# A minibinder for a Myxococcia DUF1842 domain-containing protein

Target: MSISCDWLAACQLAIIDKLSGRASLVHVLETVTSARFPAQVPTFHVVATWHNHTEMVATGRLRVRIDEVGGDPGAALSEEEVTFHGKTSHRMICIVQSLAVQRPGPYRVVASLQLTGAEQWADVAVFPFHVAMSANSPQAAQA

Starting binder: MVKVEPIGLVEKKAKDYIVKIEYIDKPSGPVADIRIYDKDGKLLERILLLGVDESDEIEIVFKKN

The two are predicted to dock like this:
């Protein structure tokens, strides 16, 4: 595959070091908890890195969405057009505010690619996470 | 899929914590994948450091107050 998404992750906070340009993904999200459903997930970040494996220039659209596993695909959280020179990389950082989740269960961040001239989007990377109900109540501890 | 080579892998027990650092080569650059567990094996924290490889030094400090 000429363009790939090398890695995709959700985290509480993505930090970019100003001097080096390096990114640190703090608190990679494997489980997100909420006391009630439907719920708004606290703000988090999605980071994706993309790489052109060829020596050729490629242009395409890059997209990130979040799906409930077994449900309909979610709306795009971010979409951008990128031109990759040969053997270069691109980093996307998406700030996800107020993601609404209807129920606990498995969810996925999905990265998709549409090269210029292609009819279809291709899903090229997945980052799974789980949304769990917390037992947190101010009035009661259950059992 | 990524090649997993634990070069410079550090596993330390600092009081009630276990820290594992895994270095991963990616086409876009190296990644250090840091996992911190409690004594019961529950994952407490996961940090990804992009652009960091086994030639870099990583220091993790646990503070108690």
């Amino acid at each position: 595959m000429s363009i790939s998404c090398d890695w995709l992750a959700a985290c509480q906070l993505a930090i970019i070091d100003k001097l080096s340009g390096r990114a640190s993904l703090v608190h990679v999200l494997e489980t997100v908890t909420s006391a009630r459903f439907p719920a708004q997930v606290p703000t988090f970040h999605v980071v994706a890195t993309w790489h052109n494996h060829t020596e050729m220039v490629a242009t395409g659209r890059l997209r990130v969405r979040i799906d409930e596993v077994g449900g309909d695909p979610g709306a795009a959280l971010s979409e951008e057009e990128v031109t990759f020179h040969g053997k270069t990389s691109h980093r996307m950082i998406c700030i996800v505010q107020s993601l609404a989740v209807q129920r606990p269960g498995p969810y996925r961040v999905v990265a998709s690619l549409q090269l210029t001239g292609a009819e279809q989007w291709a899903d090229v990377a997945v980052f799974p996470f789980h949304v769990a109900m917390s037992a947190n109540s101010p009035q009661a501890a259950q059992a | 899929m990524v090649k997993v080579e634990p070069i410079g892998l550090v596993e330390k027990k600092a009081k009630d914590y276990i820290v594992k650092i895994e270095y991963i080569d990616k086409p876009s650059g190296p990644v250090a994948d840091i996992r911190i567990y409690d004594k019961d094996g529950k994952l407490l924290e996961r940090i990804l450091l992009l652009g960091v490889d086994e030639s870099d030094e990583i220091e993790i400090v646990f503070k108690k107050n």

All structures were computed, and each mutation's effect on binding was predicted rather than measured.

## Strand 4 and nearby loops

The first step, I47M, ranked about the same as the starting design, which remained the reference. In the binder's strand 4, isoleucine and methionine alike only grazed target L25, V26, H27 and V28, so exchanging these greasy side chains probably had little to alter.

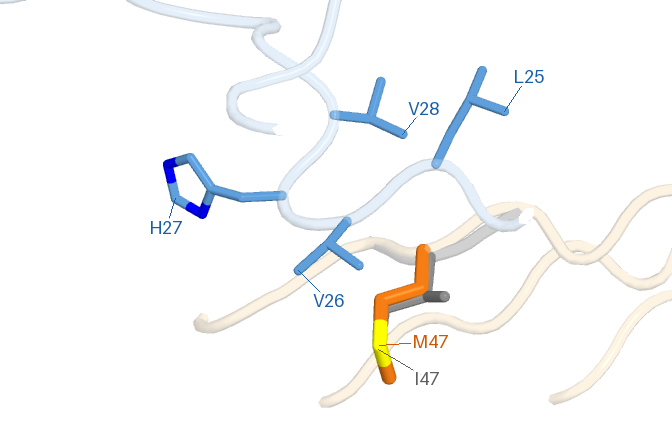
I47M beside target L25, V26, H27 and V28, with the old side chain gray, the new one orange and target residues blue, as in all close-ups. These views use one predicted model apiece and draw its polar contacts as dashes; the text follows the consensus of the predictions, so the two can differ.

P27L was predicted to bind worse and was dropped. The binder's loop proline had rested against target D6, H51 and H53. Leucine kept the histidines but traded packing against D6 for a backbone hydrogen bond to it. Proline's rigid ring may have held the loop in a more suitable shape.

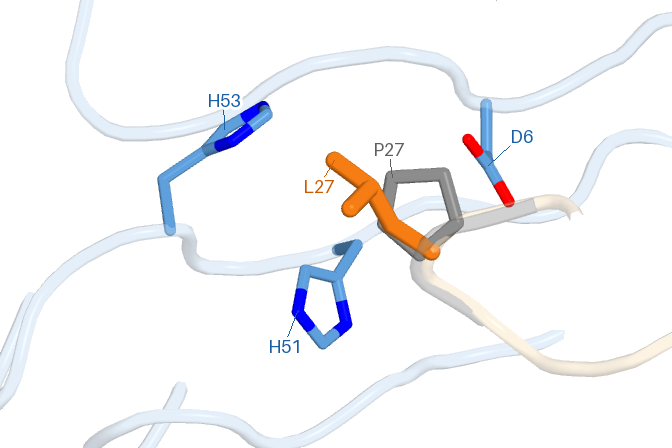
P27L with target D6, H51 and H53.

V10T+L48S came out ahead in the prediction and became the reference. Loop position 10 made no lasting target contact with either residue. In strand 4, serine retained leucine's backbone pairing and packing with target L25 but gave up V28. Elsewhere, binder D33 settled against target W7 and binder R35 formed a salt bridge with target E30, while binder S28 stopped packing against target D6. The smaller serine may have let the binder reseat, though neither mutation was tested alone.

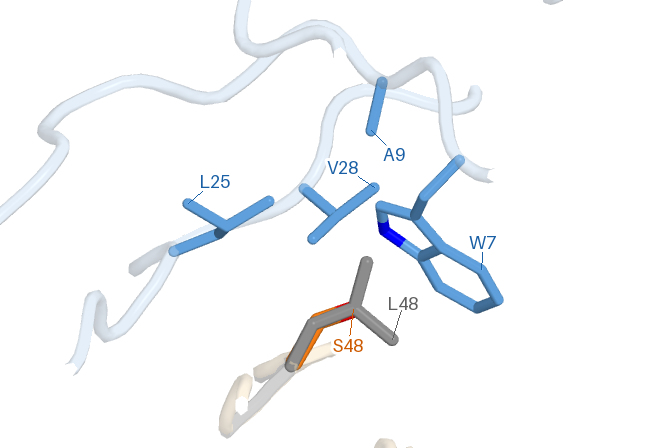
L48S with target W7, A9, L25 and V28.

I7L left predicted binding essentially unchanged and was not kept. Neither isomer at this binder loop position touched the target consistently, which fitted the neutral result.

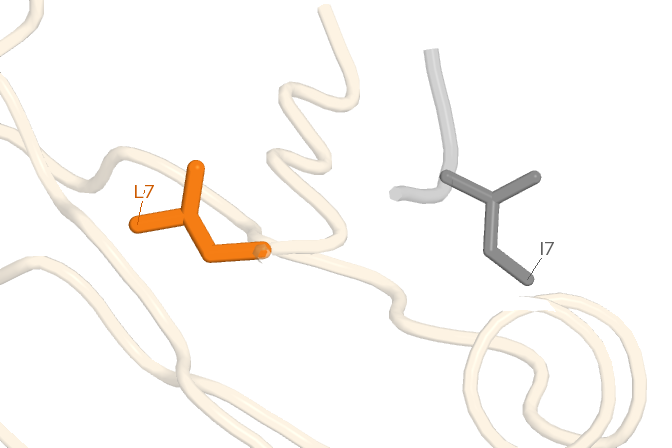
I7L, with the old binder overlaid on the new pose and no target residue near enough to draw.

R46E+L49M was expected to be a far weaker binder and was discarded. In strand 4, R46 had paired its backbone with target H27 and V28, leaned on V28 and formed a salt bridge with E30, while L49 lay against target S24. The variant could not be placed reliably, leaving its contacts unknown. Glutamate facing the acidic E30 was a plausible cause, although L49M may have contributed.

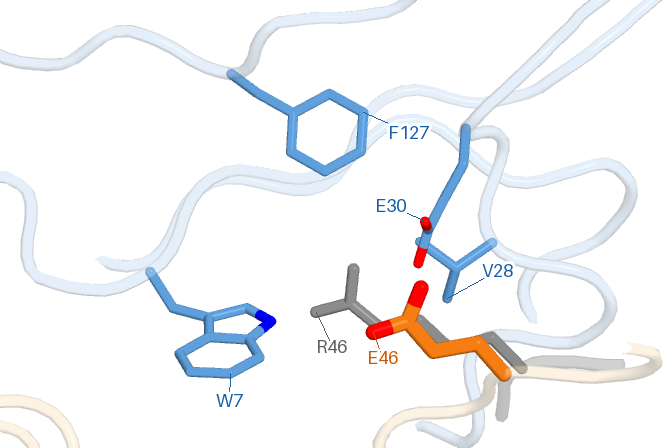
R46E, overlaid on the earlier pose, with target W7, V28, E30 and F127.

## Helix 1 and the surfaces facing target W7 and V26

K13D was predicted to boost binding greatly, and it joined V10T and L48S in the reference. Neither lysine nor aspartate at this helix 1 position had a stable target contact. However, binder I7 now nestled against target Q12, V26 and H27, and the bridge from binder R35 to target E30 disappeared. The charge reversal may have acted indirectly by shifting the loop carrying I7, but the contacts did not show how.

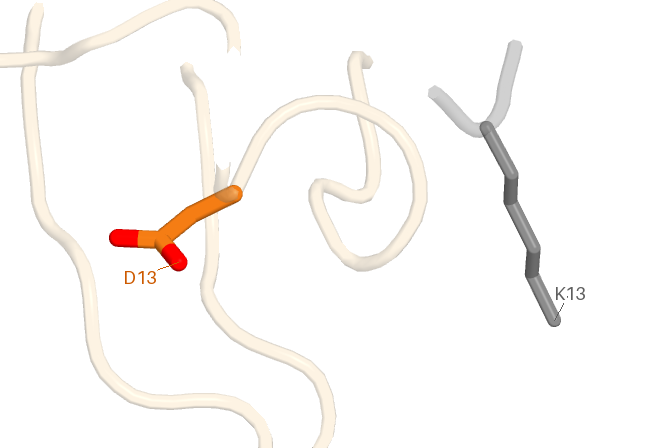
K13D, with the old binder overlaid on the new pose and no target residue near enough to draw.

With K26E, the design ranked far worse, and the reference stood. The strand 2 lysine had lain against target D6 and W7, whereas the glutamate variant had no dependable placement. Lysine offers a long hydrocarbon stem to an aromatic ring and a positive tip to an acid. Glutamate is shorter and would probably repel D6.

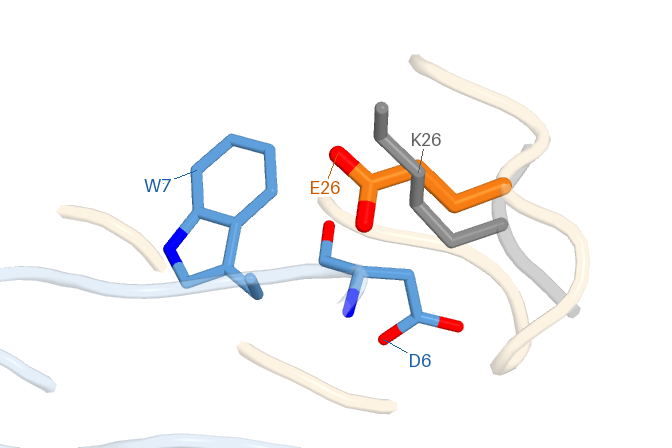
K26E, overlaid on the earlier pose, with target D6 and W7.

V2A+R46L came out far behind in the prediction and was set aside. Binder V2, in strand 1, had merely brushed target R22, while R46 had engaged target H27, V28 and E30. No trustworthy complex emerged. Leucine could offer packing but no salt bridge, so, as with R46E, the loss of arginine was the likelier cause, though it was not isolated.

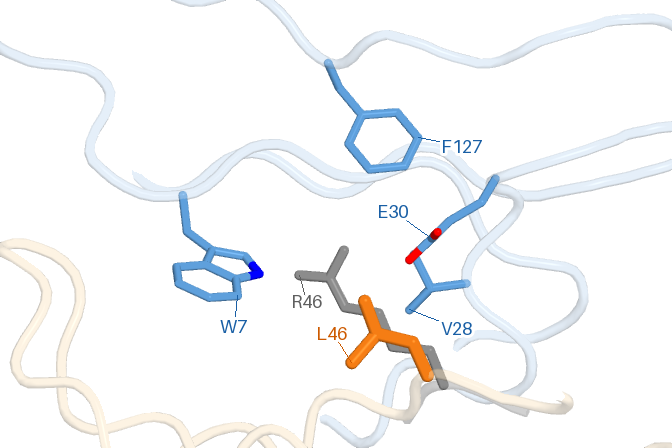
R46L, overlaid on the earlier pose, with target W7, V28, E30 and F127.

I7P+K26P was predicted to diminish binding sharply and was not adopted. Binder I7 had met target Q12, V26 and H27, and K26 had covered target D6 and W7. What the prolines touched remained uncertain. Proline has little reach and lacks the backbone NH used in strand pairing, so it could have weakened either patch or distorted strand 2.

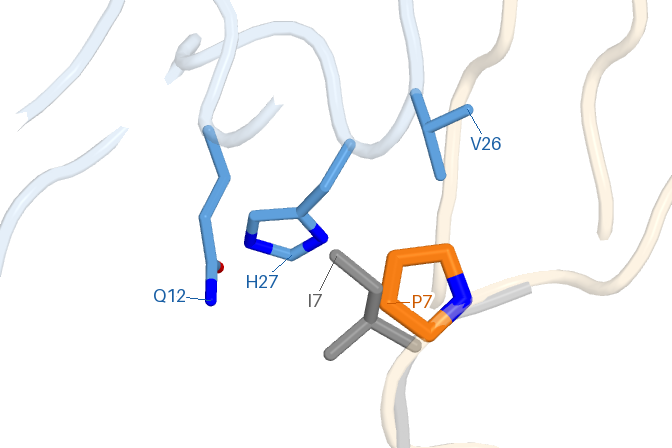
I7P, overlaid on the earlier pose, with target Q12, V26 and H27.

The next step, I47M+L50T, was predicted to bind far worse and was dropped, with no reliable bound arrangement. In this reference, binder I47 touched target V26, and L50 sat against target W7, A23 and L25 while pairing its backbone with A23. Small, polar threonine would likely fill that hydrophobic spot poorly. The earlier neutrality of I47M pointed toward L50T, but that test had used a design in which I47 made less contact.

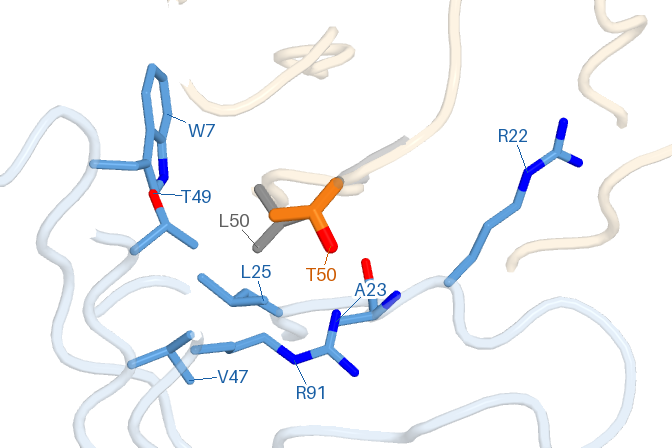
L50T, overlaid on the earlier pose, with target residues including W7, A23 and L25.

I7A ranked far worse and was not retained. The loop isoleucine's contacts with target Q12, V26 and H27 gave way to an uncertain placement, suggesting that alanine's methyl group was too small for this patch. The harmless I7L had preserved bulk, and had also been tried before the loop engaged the target.

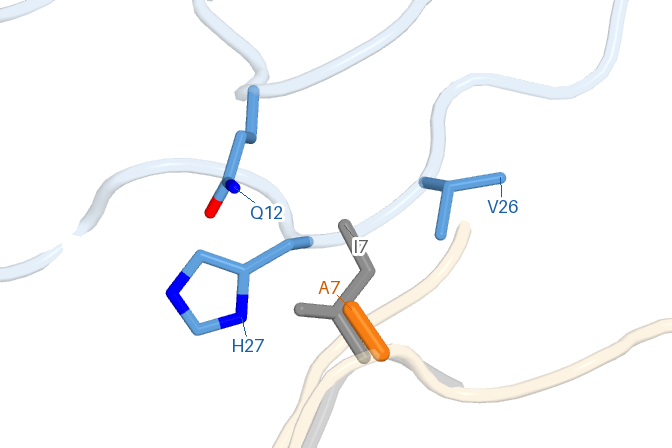
I7A, overlaid on the earlier pose, with target Q12, V26 and H27.

V31F+I47F was expected to be a much weaker binder, so the reference was kept. Binder V31, in strand 3, had rested on target W7, and I47 on target V26. The variant's position on the target was unresolved. Both mutations replaced compact, branched, strand-favoring residues with large rings, and either could have crowded the interface.

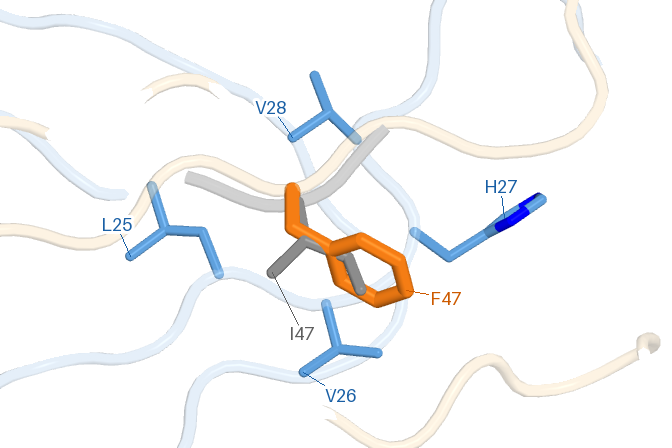
I47F, overlaid on the earlier pose, with target L25, V26, H27 and V28.

## The ends of strand 4 and the rim around target D6

E5F+G51E fell far behind in the prediction and was discarded, yielding no credible complex. Binder loop residue E5 had only skimmed target V26, while G51, just past strand 4, had hydrogen-bonded through its backbone to target R22. Glutamate might seem a natural partner for arginine, but the loop may have needed glycine's flexibility. The added phenylalanine could also have been responsible.

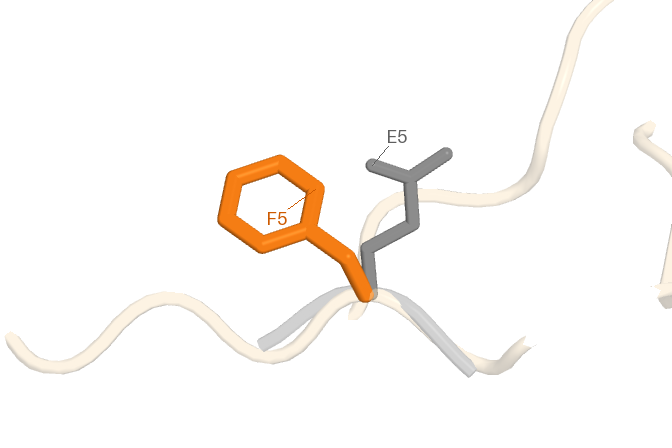
E5F, overlaid on the earlier pose, with no target residue near enough to draw.

V31L+E45K was predicted to bind much worse and was not carried forward. Binder V31 had contacted target W7, and E45, in strand 4, had lain against target H27 and hydrogen-bonded to it. New contacts could not be assigned. Lysine cannot accept a hydrogen bond as a carboxylate does, and leucine may have fitted W7 differently, so either mutation was a possible cause.

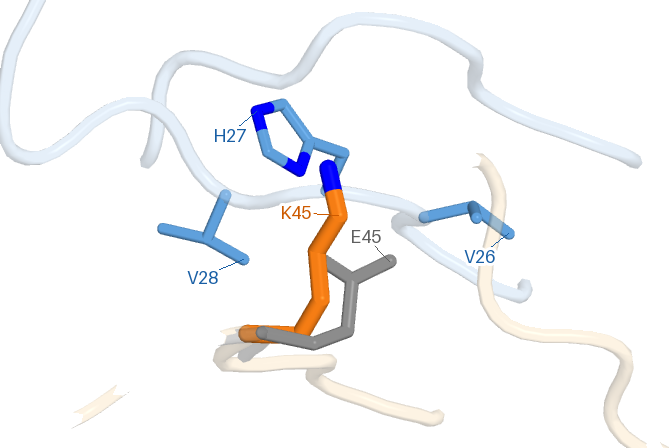
E45K, overlaid on the earlier pose, with target V26, H27 and V28.

For P27R+D33E, the prediction was greatly diminished binding, and the reference stayed. Binder P27 had fitted against target D6, H51 and H53, and D33, in strand 3, against target W7. The variant's binding mode was unclear. Any attraction between arginine and D6 apparently failed to offset losing the proline, lengthening the side chain beside W7, or both.

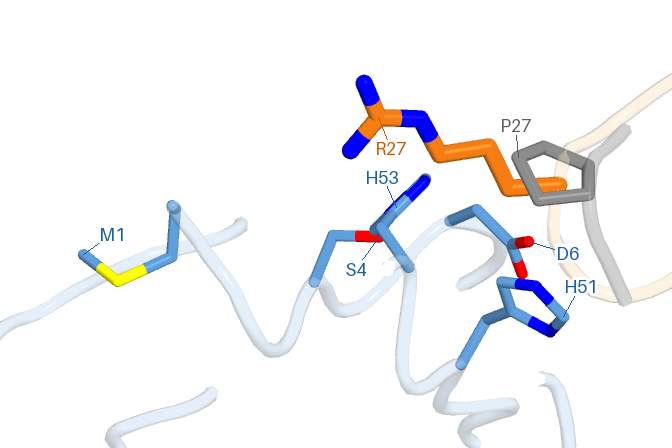
P27R, overlaid on the earlier pose, with target residues including D6, H51 and H53.

P27S+R35Y also ranked far worse and was dropped, with no dependable model of the complex. Binder R35, in strand 3, by then scarcely reached target E30, whereas P27 had occupied the D6, H51 and H53 patch. Alongside the leucine and arginine variants, this suggested a preference for proline, although only P27L had tested the position alone.

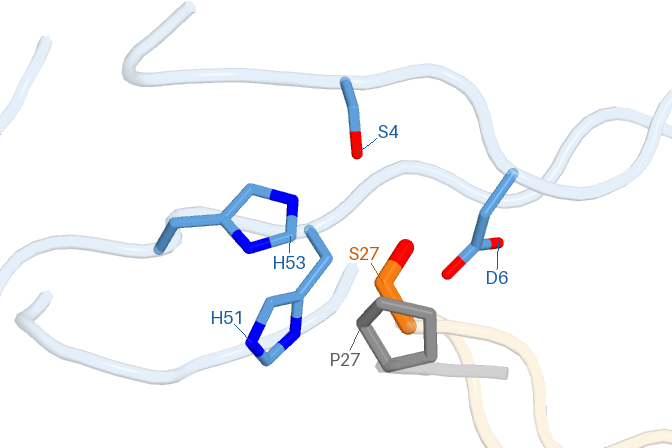
P27S, overlaid on the earlier pose, with target S4, D6, H51 and H53.

S48N was expected to be a far weaker binder and was not kept. In this reference, the strand 4 serine tucked against target W7 and L25 and paired its backbone with L25. The asparagine variant could not be positioned with confidence. Since leucine had been accommodated earlier, size alone was an incomplete explanation. A polar amide with little preference for strands may have suited this site poorly.

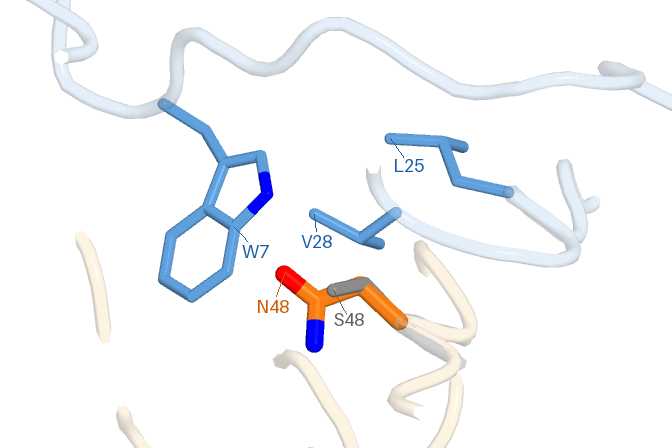
S48N, overlaid on the earlier pose, with target W7, L25 and V28.

## The whole interface

The best design carried V10T+K13D+L48S and was predicted to bind far better than the start: MVKVEPIGLTEKDAKDYIVKIEYIDKPSGPVADIRIYDKDGKLLERISLLGVDESDEIEIVFKKN

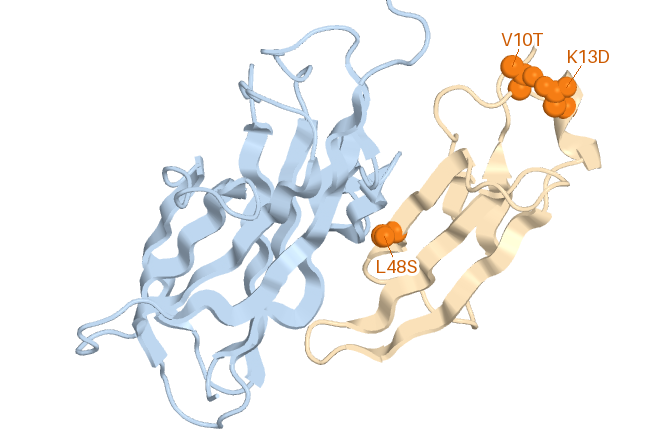
The final complex, with the target pale blue, the binder pale orange and side chains that differ from the start as orange spheres.

The predictions favored a binder that paired strand 4 with target A23, L25, H27 and V28 through the backbones of positions 50, 48 and 46. Preferred side chains along that strand were a hydrophobic L50, a small S48, a compact I47, a positive R46 facing target E30 and an acidic E45 beside target H27, though these were tested mostly in paired mutations.

Target W7 was surrounded by binder I24, K26, V31, D33, S48 and L50. Single mutations supported a long, positive residue at binder position 26, proline at 27 and hydrophobic bulk at 7. Aspartate was favored at 13 despite making no steady contact.

The predictions argued against acids facing target D6 or E30, against trimming binder I7 and against asparagine at 48. More tentatively, they discouraged shrinking binder L50, adding bulk at 31 and 47, or replacing G51.